# Side-chain swaps in a minibinder against ribosomal protein eL18

The target is eL18, a protein of the large ribosomal subunit, from a Candidatus Bathyarchaeota archaeon. The site comprised its C-terminal strand and the neighboring helices and loops, where basic residues surround hydrophobic side chains.

Target sequence: MKLGKSNPILIETIKILRNTAKSRKKRVWDAIANKLEKPGDIRIVNVSKLDKYLNDGDIAVVPGKVLGGGSISKRVTVAALAFSAKAKSKIESAGGRCISLRKLIEENPDGSYVKIIG

Starting binder, 93 residues: DEDLDGDWVEIEVFPDPNKADKEQFARAMRSLRNIRKHLGDGVRHKFFLYKGDDDDDDVEEIELDLDPKKMSRAEMEAKVEAAEARIEALEAQ

Computed backbone of the complex, before any changes:
Amino acid sequence: MKLGKSNPILIETIKILRNTAKSRKKRVWDAIANKLEKPGDIRIVNVSKLDKYLNDGDIAVVPGKVLGGGSISKRVTVAALAFSAKAKSKIESAGGRCISLRKLIEENPDGSYVKIIG
Amino acid sequence: DEDLDGDWVEIEVFPDPNKADKEQFARAMRSLRNIRKHLGDGVRHKFFLYKGDDDDDDVEEIELDLDPKKMSRAEMEAKVEAAEARIEALEAQ
Repeated sequence: MKLGKSNPILIETIKILRNTAKSRKKRVWDAIANKLEKPGDIRIVNVSKLDKYLNDGDIAVVPGKVLGGGSISKRVTVAALAFSAKAKSKIESAGGRCISLRKLIEENPDGSYVKIIG
Repeated sequence: DEDLDGDWVEIEVFPDPNKADKEQFARAMRSLRNIRKHLGDGVRHKFFLYKGDDDDDDVEEIELDLDPKKMSRAEMEAKVEAAEARIEALEAQ
């Protein structure tokens, strides 16, 4: 799946991240925006990499798409641009949540203990 | 839409700057434990740790760039140990 630089959803997401970083003075939102602004195809992360590097209760951001390769047993909240149906099913079956980047900002505007993977 | 996973991952961990407390160090050590379990995968991992109180605008950045194609397992373990020691030193400040 490809999201170009002119994609309006991506552009709006980057603007929200930049505005939040400025208003909250939290560099995490700028770090996410920087990764989304990089040219080329969006990042792709399988649930198995989330399982390897996250712990129960962690909040993770994937600046791209999450795919369902492998397995995940850790209960985590994952925010991303997109999730495949398999990824969403596996994360939710482990007790976790799949949310949008906007929803993450709404729930955790200060970016406390956010882990960026990808 | 199955597994198009690369053999490389970048991880950045951001603590709560309004709570420059011991929790950030515990989380960083837990992340290093996960890295130790998967040294063969290659990883770039960056920690941001706040020095002092919540009004401190300085952060310590600790970066681990572990590439099993460029370094031995012993070298990767040494880098993880150095990061652990650095985190412990910051906690003791």

All structures and effects were computed rather than measured, each effect reflecting how a predicted interface was rated. Each mutant was compared with the parent sequence, the best design up to that point. Residues belong to the binder unless assigned to the target.

## 1. Mutant D21I + Q24K

D21I + Q24K underperformed the parent sequence in silico. Loop residue Asp21 had hydrogen-bonded to target Tyr113, which Gln24, in the first helix, grazed. Isoleucine cannot make that side-chain bond, but the mutant could not be placed reliably, leaving the cause uncertain.

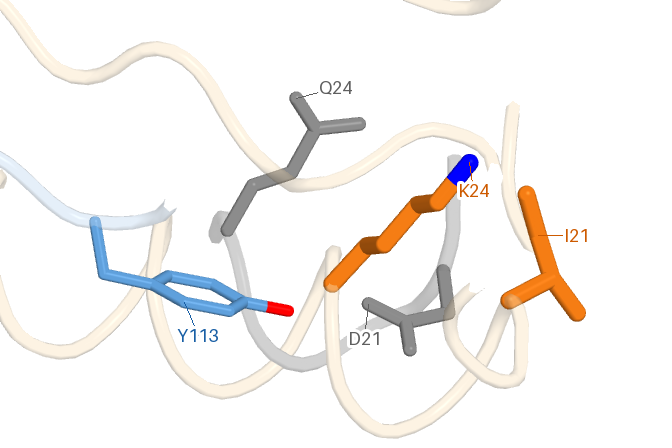
Q24K and D21I near target Tyr113, with old side chains in gray, new ones in orange and target residues in blue. Here and below, any dashes link polar atoms that lie close in one sampled model; some don't hold up in repeat predictions, and the text doesn't count them.

## 2. Mutant F14M + D41E

F14M + D41E was predicted to destabilize the complex. Phe14, on the first strand, had rested against target Arg27, Val28, Ala31 and Ile116, while loop residue Asp41 formed a salt bridge with target Lys52. Flexible methionine may fill that patch less well than a ring, although no dependable model emerged to show it.

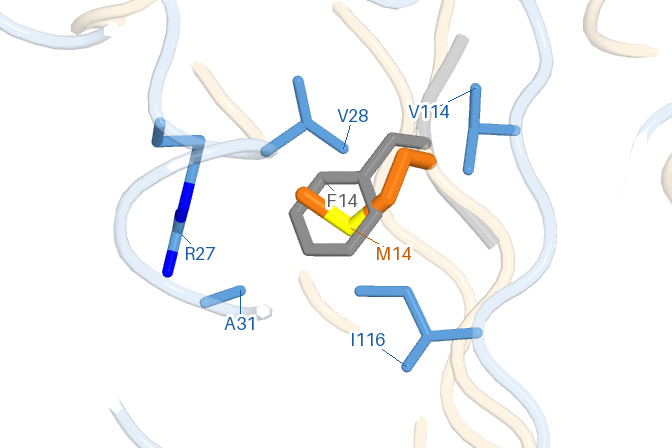
F14M with target Arg27, Val28, Ala31, Val114 and Ile116.

## 3. Mutant E2S + D16F

E2S + D16F scored below the parent sequence. The swaps removed two loop carboxylates: Glu2 had paired with target Lys86, and Asp16 had hydrogen-bonded to target Ser112. Either loss might have mattered, since the mutant's binding mode remained unresolved.

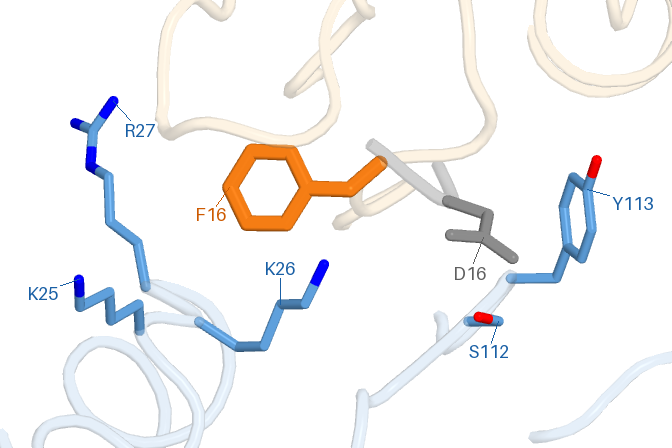
D16F near target Lys26, Ser112 and Tyr113.

## 4. Mutant P15G + H38N

P15G + H38N outperformed the parent sequence by a wide margin in silico. Pro15, just beyond the first strand, had leaned on target Tyr113, whereas Gly15 made a backbone hydrogen bond with it. Glycine has the amide hydrogen that proline lacks, which plausibly extended the pairing between the chains.

In another loop, Asn38 kept the contact of His38 with target Lys52 and also reached target Tyr53. Asn18 gained contacts with target Lys26 and Asp110, while Asp5 and Gly6 released target Lys49. Neither swap was tested alone, and both were carried forward.

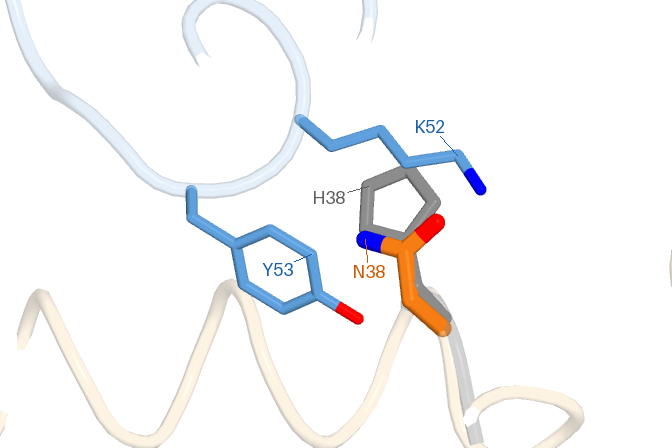
H38N beside target Lys52 and Tyr53.

## 5. Mutant D7E + F14L

D7E + F14L was expected to be a much weaker binder. Loop position 7 made no lasting contact with either side chain. Leu14 still touched target Val28 and Val114 but lost target Arg27 and Ile116, and the Gly15 backbone bond disappeared. Hydrophobicity alone therefore seemed insufficient at position 14.

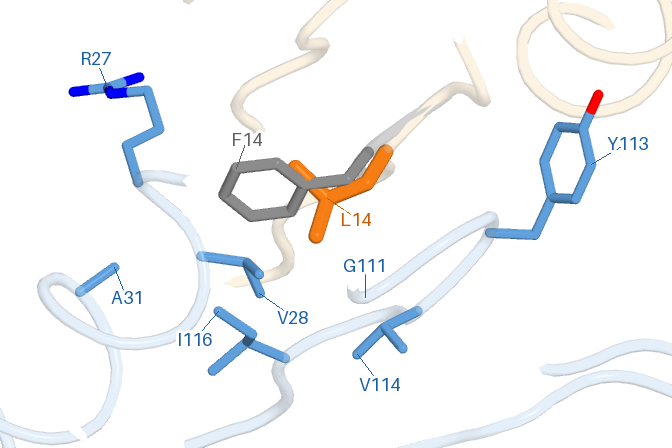
F14L with target Arg27, Val28, Val114 and Ile116.

## 6. Mutant D16R + P17G

D16R + P17G scored far below the parent sequence. Arg16 touched target Tyr113 but lost the hydrogen bond to target Ser112, and Gly17 gave up proline's contacts with target Lys26 and Ser112. Gly15 and Asn18 also lost their hydrogen bonds. Added flexibility, or positive charge near target Lys26, may have unsettled the whole loop.

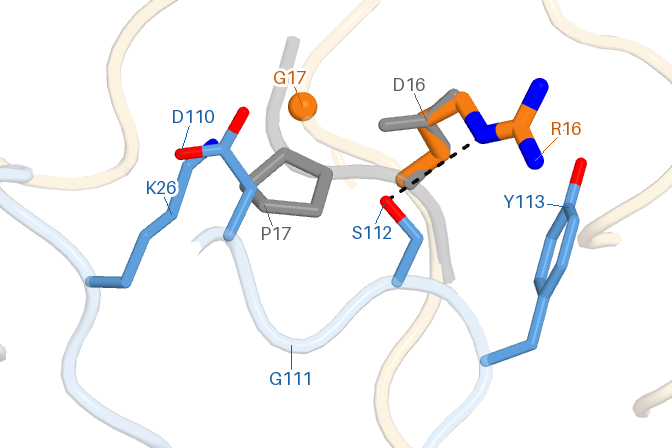
D16R and P17G near target Lys26, Asp110, Ser112 and Tyr113.

## 7. Mutant D16N + E61L

D16N + E61L underperformed in silico. Asn16 only brushed target Ser112, where aspartate had made a hydrogen bond, and Leu61, on the third strand, lost glutamate's salt bridge to target Arg27. The binder also shifted, separating Val9 from target Tyr53 and Ile11 from target Lys115, so no single lost contact could be blamed.

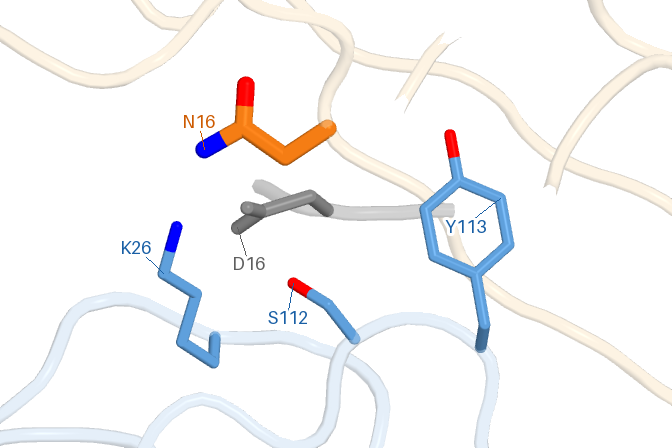
D16N near target Lys26, Ser112 and Tyr113.

## 8. Mutant F14P + G15P

F14P + G15P was predicted to destabilize the complex severely. Phe14 and Gly15 had made backbone hydrogen bonds with target Val114 and Tyr113, respectively. No reliable arrangement was found, but consecutive prolines would remove both amide hydrogens along with the aromatic ring, probably disrupting the pairing.

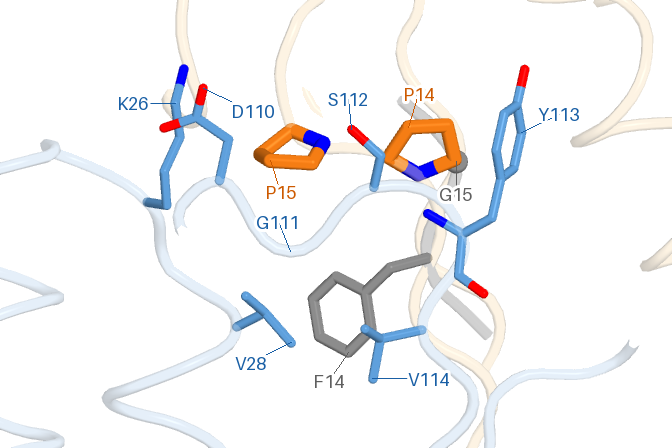
F14P and G15P, laid onto the earlier design's pose, near target Val28, Tyr113 and Val114.

## 9. Mutant I11G + F14Q

I11G + F14Q scored far below the parent sequence. Ile11, on the first strand, had lain against target Tyr53 and Lys115, whereas Gly11 offered only a backbone bond to target Ile116. Polar Gln14 left the hydrophobic patch and touched target Tyr113 instead. The strand thus lost nonpolar contact in two places, a likely reason for the decline.

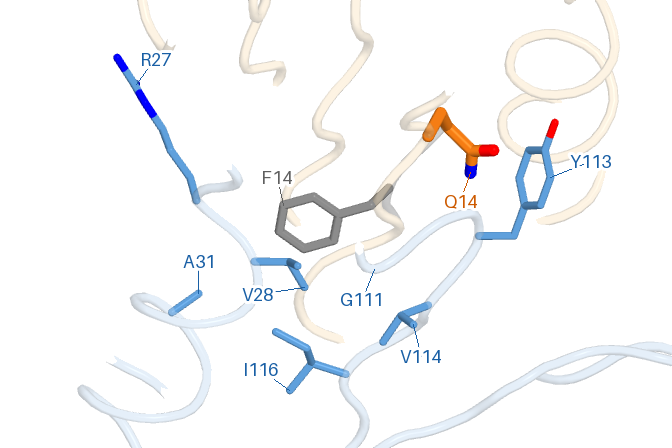
F14Q with target Val28, Tyr113, Val114 and Ile116.

## 10. Mutant E23R + N38F

E23R + N38F was expected to be a weaker binder. In the first helix, Arg23 touched target Tyr113 as glutamate had. Phe38 retained target Lys52 but lost target Tyr53, as did Asn34 and Asp41. The bulky ring may have disturbed this polar cluster, although the charge reversal could also have contributed.

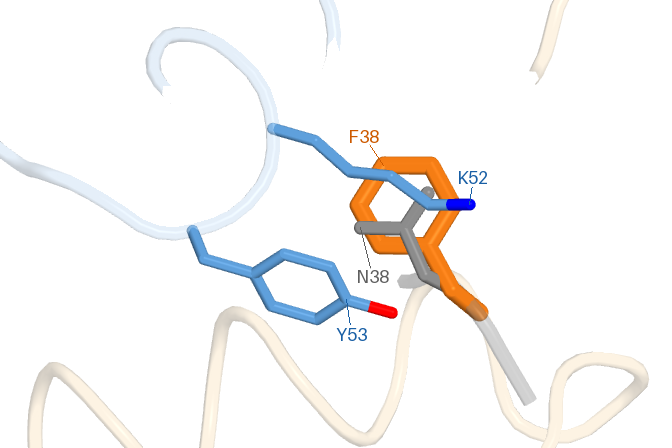
N38F beside target Lys52 and Tyr53.

## 11. Mutant D7A + P17F

D7A + P17F underperformed markedly in silico. Position 7 again made no persistent contact. Phe17 failed to replace proline against target Lys26 and Ser112, and the Gly15 backbone bond was lost. Together with the earlier glycine variant, this suggested that proline held the loop in a useful shape.

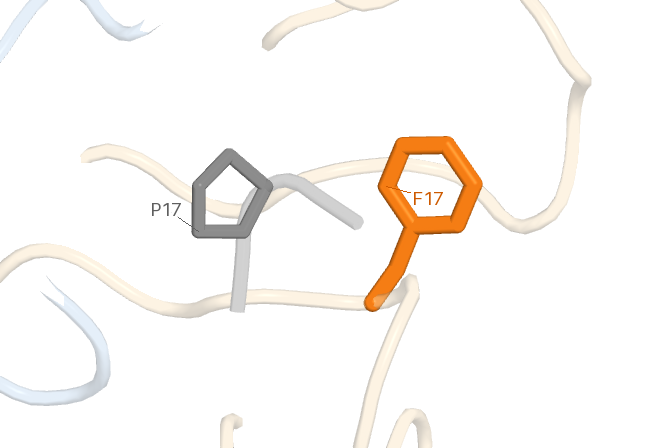
P17F, with the old binder laid onto the new pose and no target residue close enough to draw.

## 12. Mutant D1S + V13E

D1S + V13E scored above the parent sequence. Position 1 stayed clear of the target before and after. On the first strand, Glu13 lay against target Lys115 as valine had, possibly adding electrostatic attraction, although no salt bridge was seen. Ser31 gained a hydrogen bond to that lysine as Ile11 lost contact with it, and Phe14 reached target Ala31. Both swaps were carried forward.

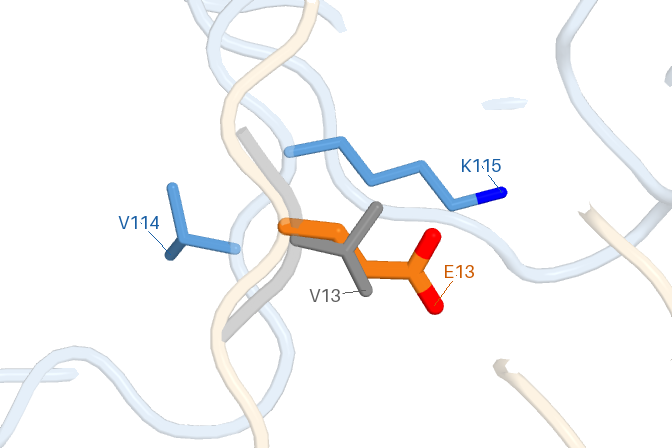
V13E beside target Val114 and Lys115.

## 13. Mutant F14P + S31G

F14P + S31G was predicted to destabilize the complex greatly. Pro14 still touched target Val28 and Ile116 but lost the backbone bonds to target Tyr113 and Val114, and Gly15 lost its own. Gly31 removed the hydrogen bond to target Lys115 and may have loosened the first helix.

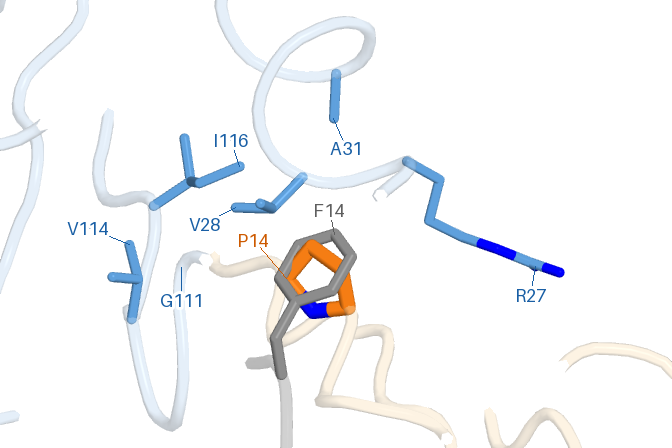
F14P with target Val28, Ala31, Val114 and Ile116.

## 14. Mutant E13V + F14N

E13V + F14N was expected to be a far weaker binder. The restored Val13 left target Lys115 and only grazed target Tyr113. Asn14 abandoned the hydrophobic patch and its backbone bonds, skimming target Gly111, Ser112 and Tyr113 instead. Since valine had sat against target Lys115 in earlier parents, the small, polar asparagine was the likelier cause of this displacement.

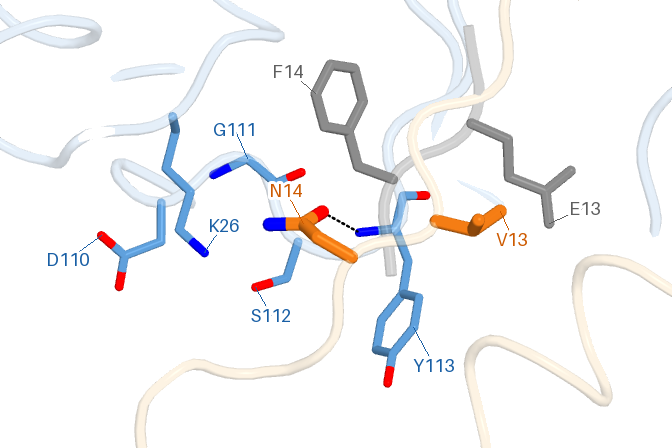
F14N and E13V near target Gly111, Ser112 and Tyr113, with the old binder laid onto the new pose.

## 15. Mutant D16N + Q24M

D16N + Q24M scored about level with the parent sequence and was not retained. This time Asn16 preserved the hydrogen bond to target Ser112, suggesting that a short polar group could serve without a charge. Met24 kept glutamine's contact with target Tyr113, including a hydrogen bond made through the binder's backbone.

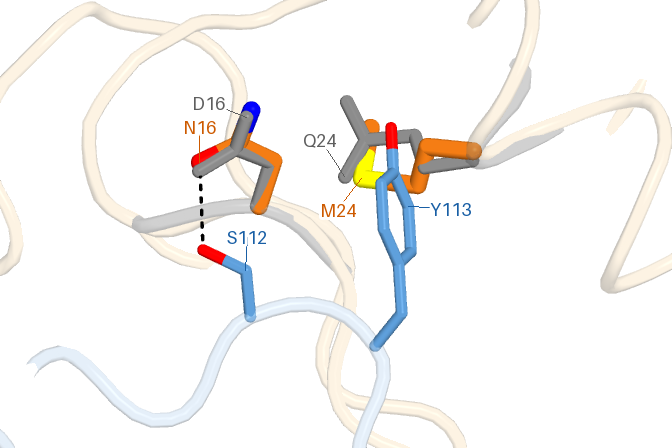
D16N and Q24M beside target Ser112 and Tyr113.

## 16. Mutant F14Y + E61A

F14Y + E61A performed much like the parent sequence in silico and was not adopted. Tyr14 preserved the backbone pairing and the contacts with target Arg27, Val28 and Ile116, as might be expected of a similar ring. Ala61 lost the salt bridge to target Arg27, which was either dispensable or offset by gains such as a bridge from Glu12 to target Lys35.

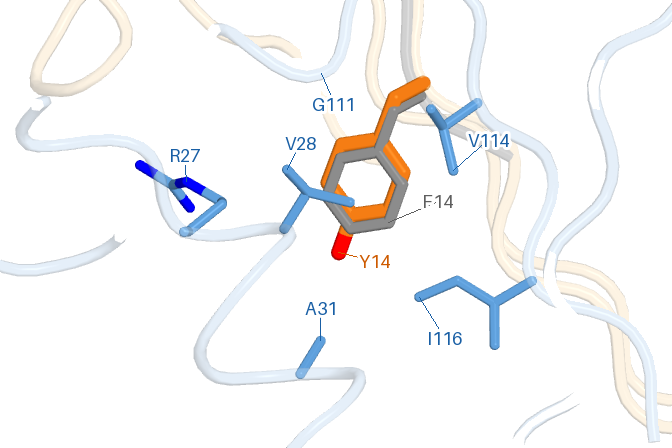
F14Y with target Arg27, Val28, Ala31 and Ile116.

## What the predictions favor at this site

The best design was mutant 12, which carried D1S + V13E + P15G + H38N and scored far above the starting binder, with a confidently modelled interface.

Final sequence: SEDLDGDWVEIEEFGDPNKADKEQFARAMRSLRNIRKNLGDGVRHKFFLYKGDDDDDDVEEIELDLDPKKMSRAEMEAKVEAAEARIEALEAQ

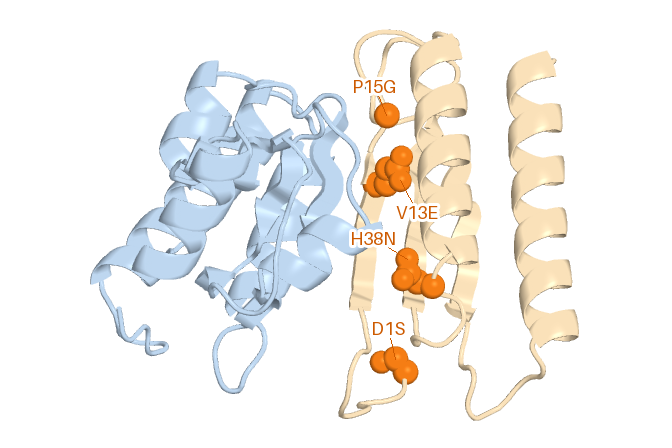
The final complex, with the target in pale blue, the binder in pale orange and side chains that differ from the start as orange spheres.

Because swaps came in pairs, preferences at single positions remain inferences. The predictions favored a binder strand paired with the target's backbone from Tyr113 to Gly118. Along it, they favored nonpolar side chains at positions 9 and 11 against target Tyr53, glutamate at 13 beside target Lys115, and phenylalanine or tyrosine at 14 over target Val28 and Ile116. The following loop fared best with glycine at 15, aspartate or asparagine at 16 for target Ser112, and proline at 17. Small polar residues at 31 and 38 appeared to suit target Lys115 and Tyr53, respectively.

The predictions argued against proline at 14 or 15, any nonaromatic residue tried at 14, bulky side chains at 16, 17 or 38, and glycine at 11, 17 or 31.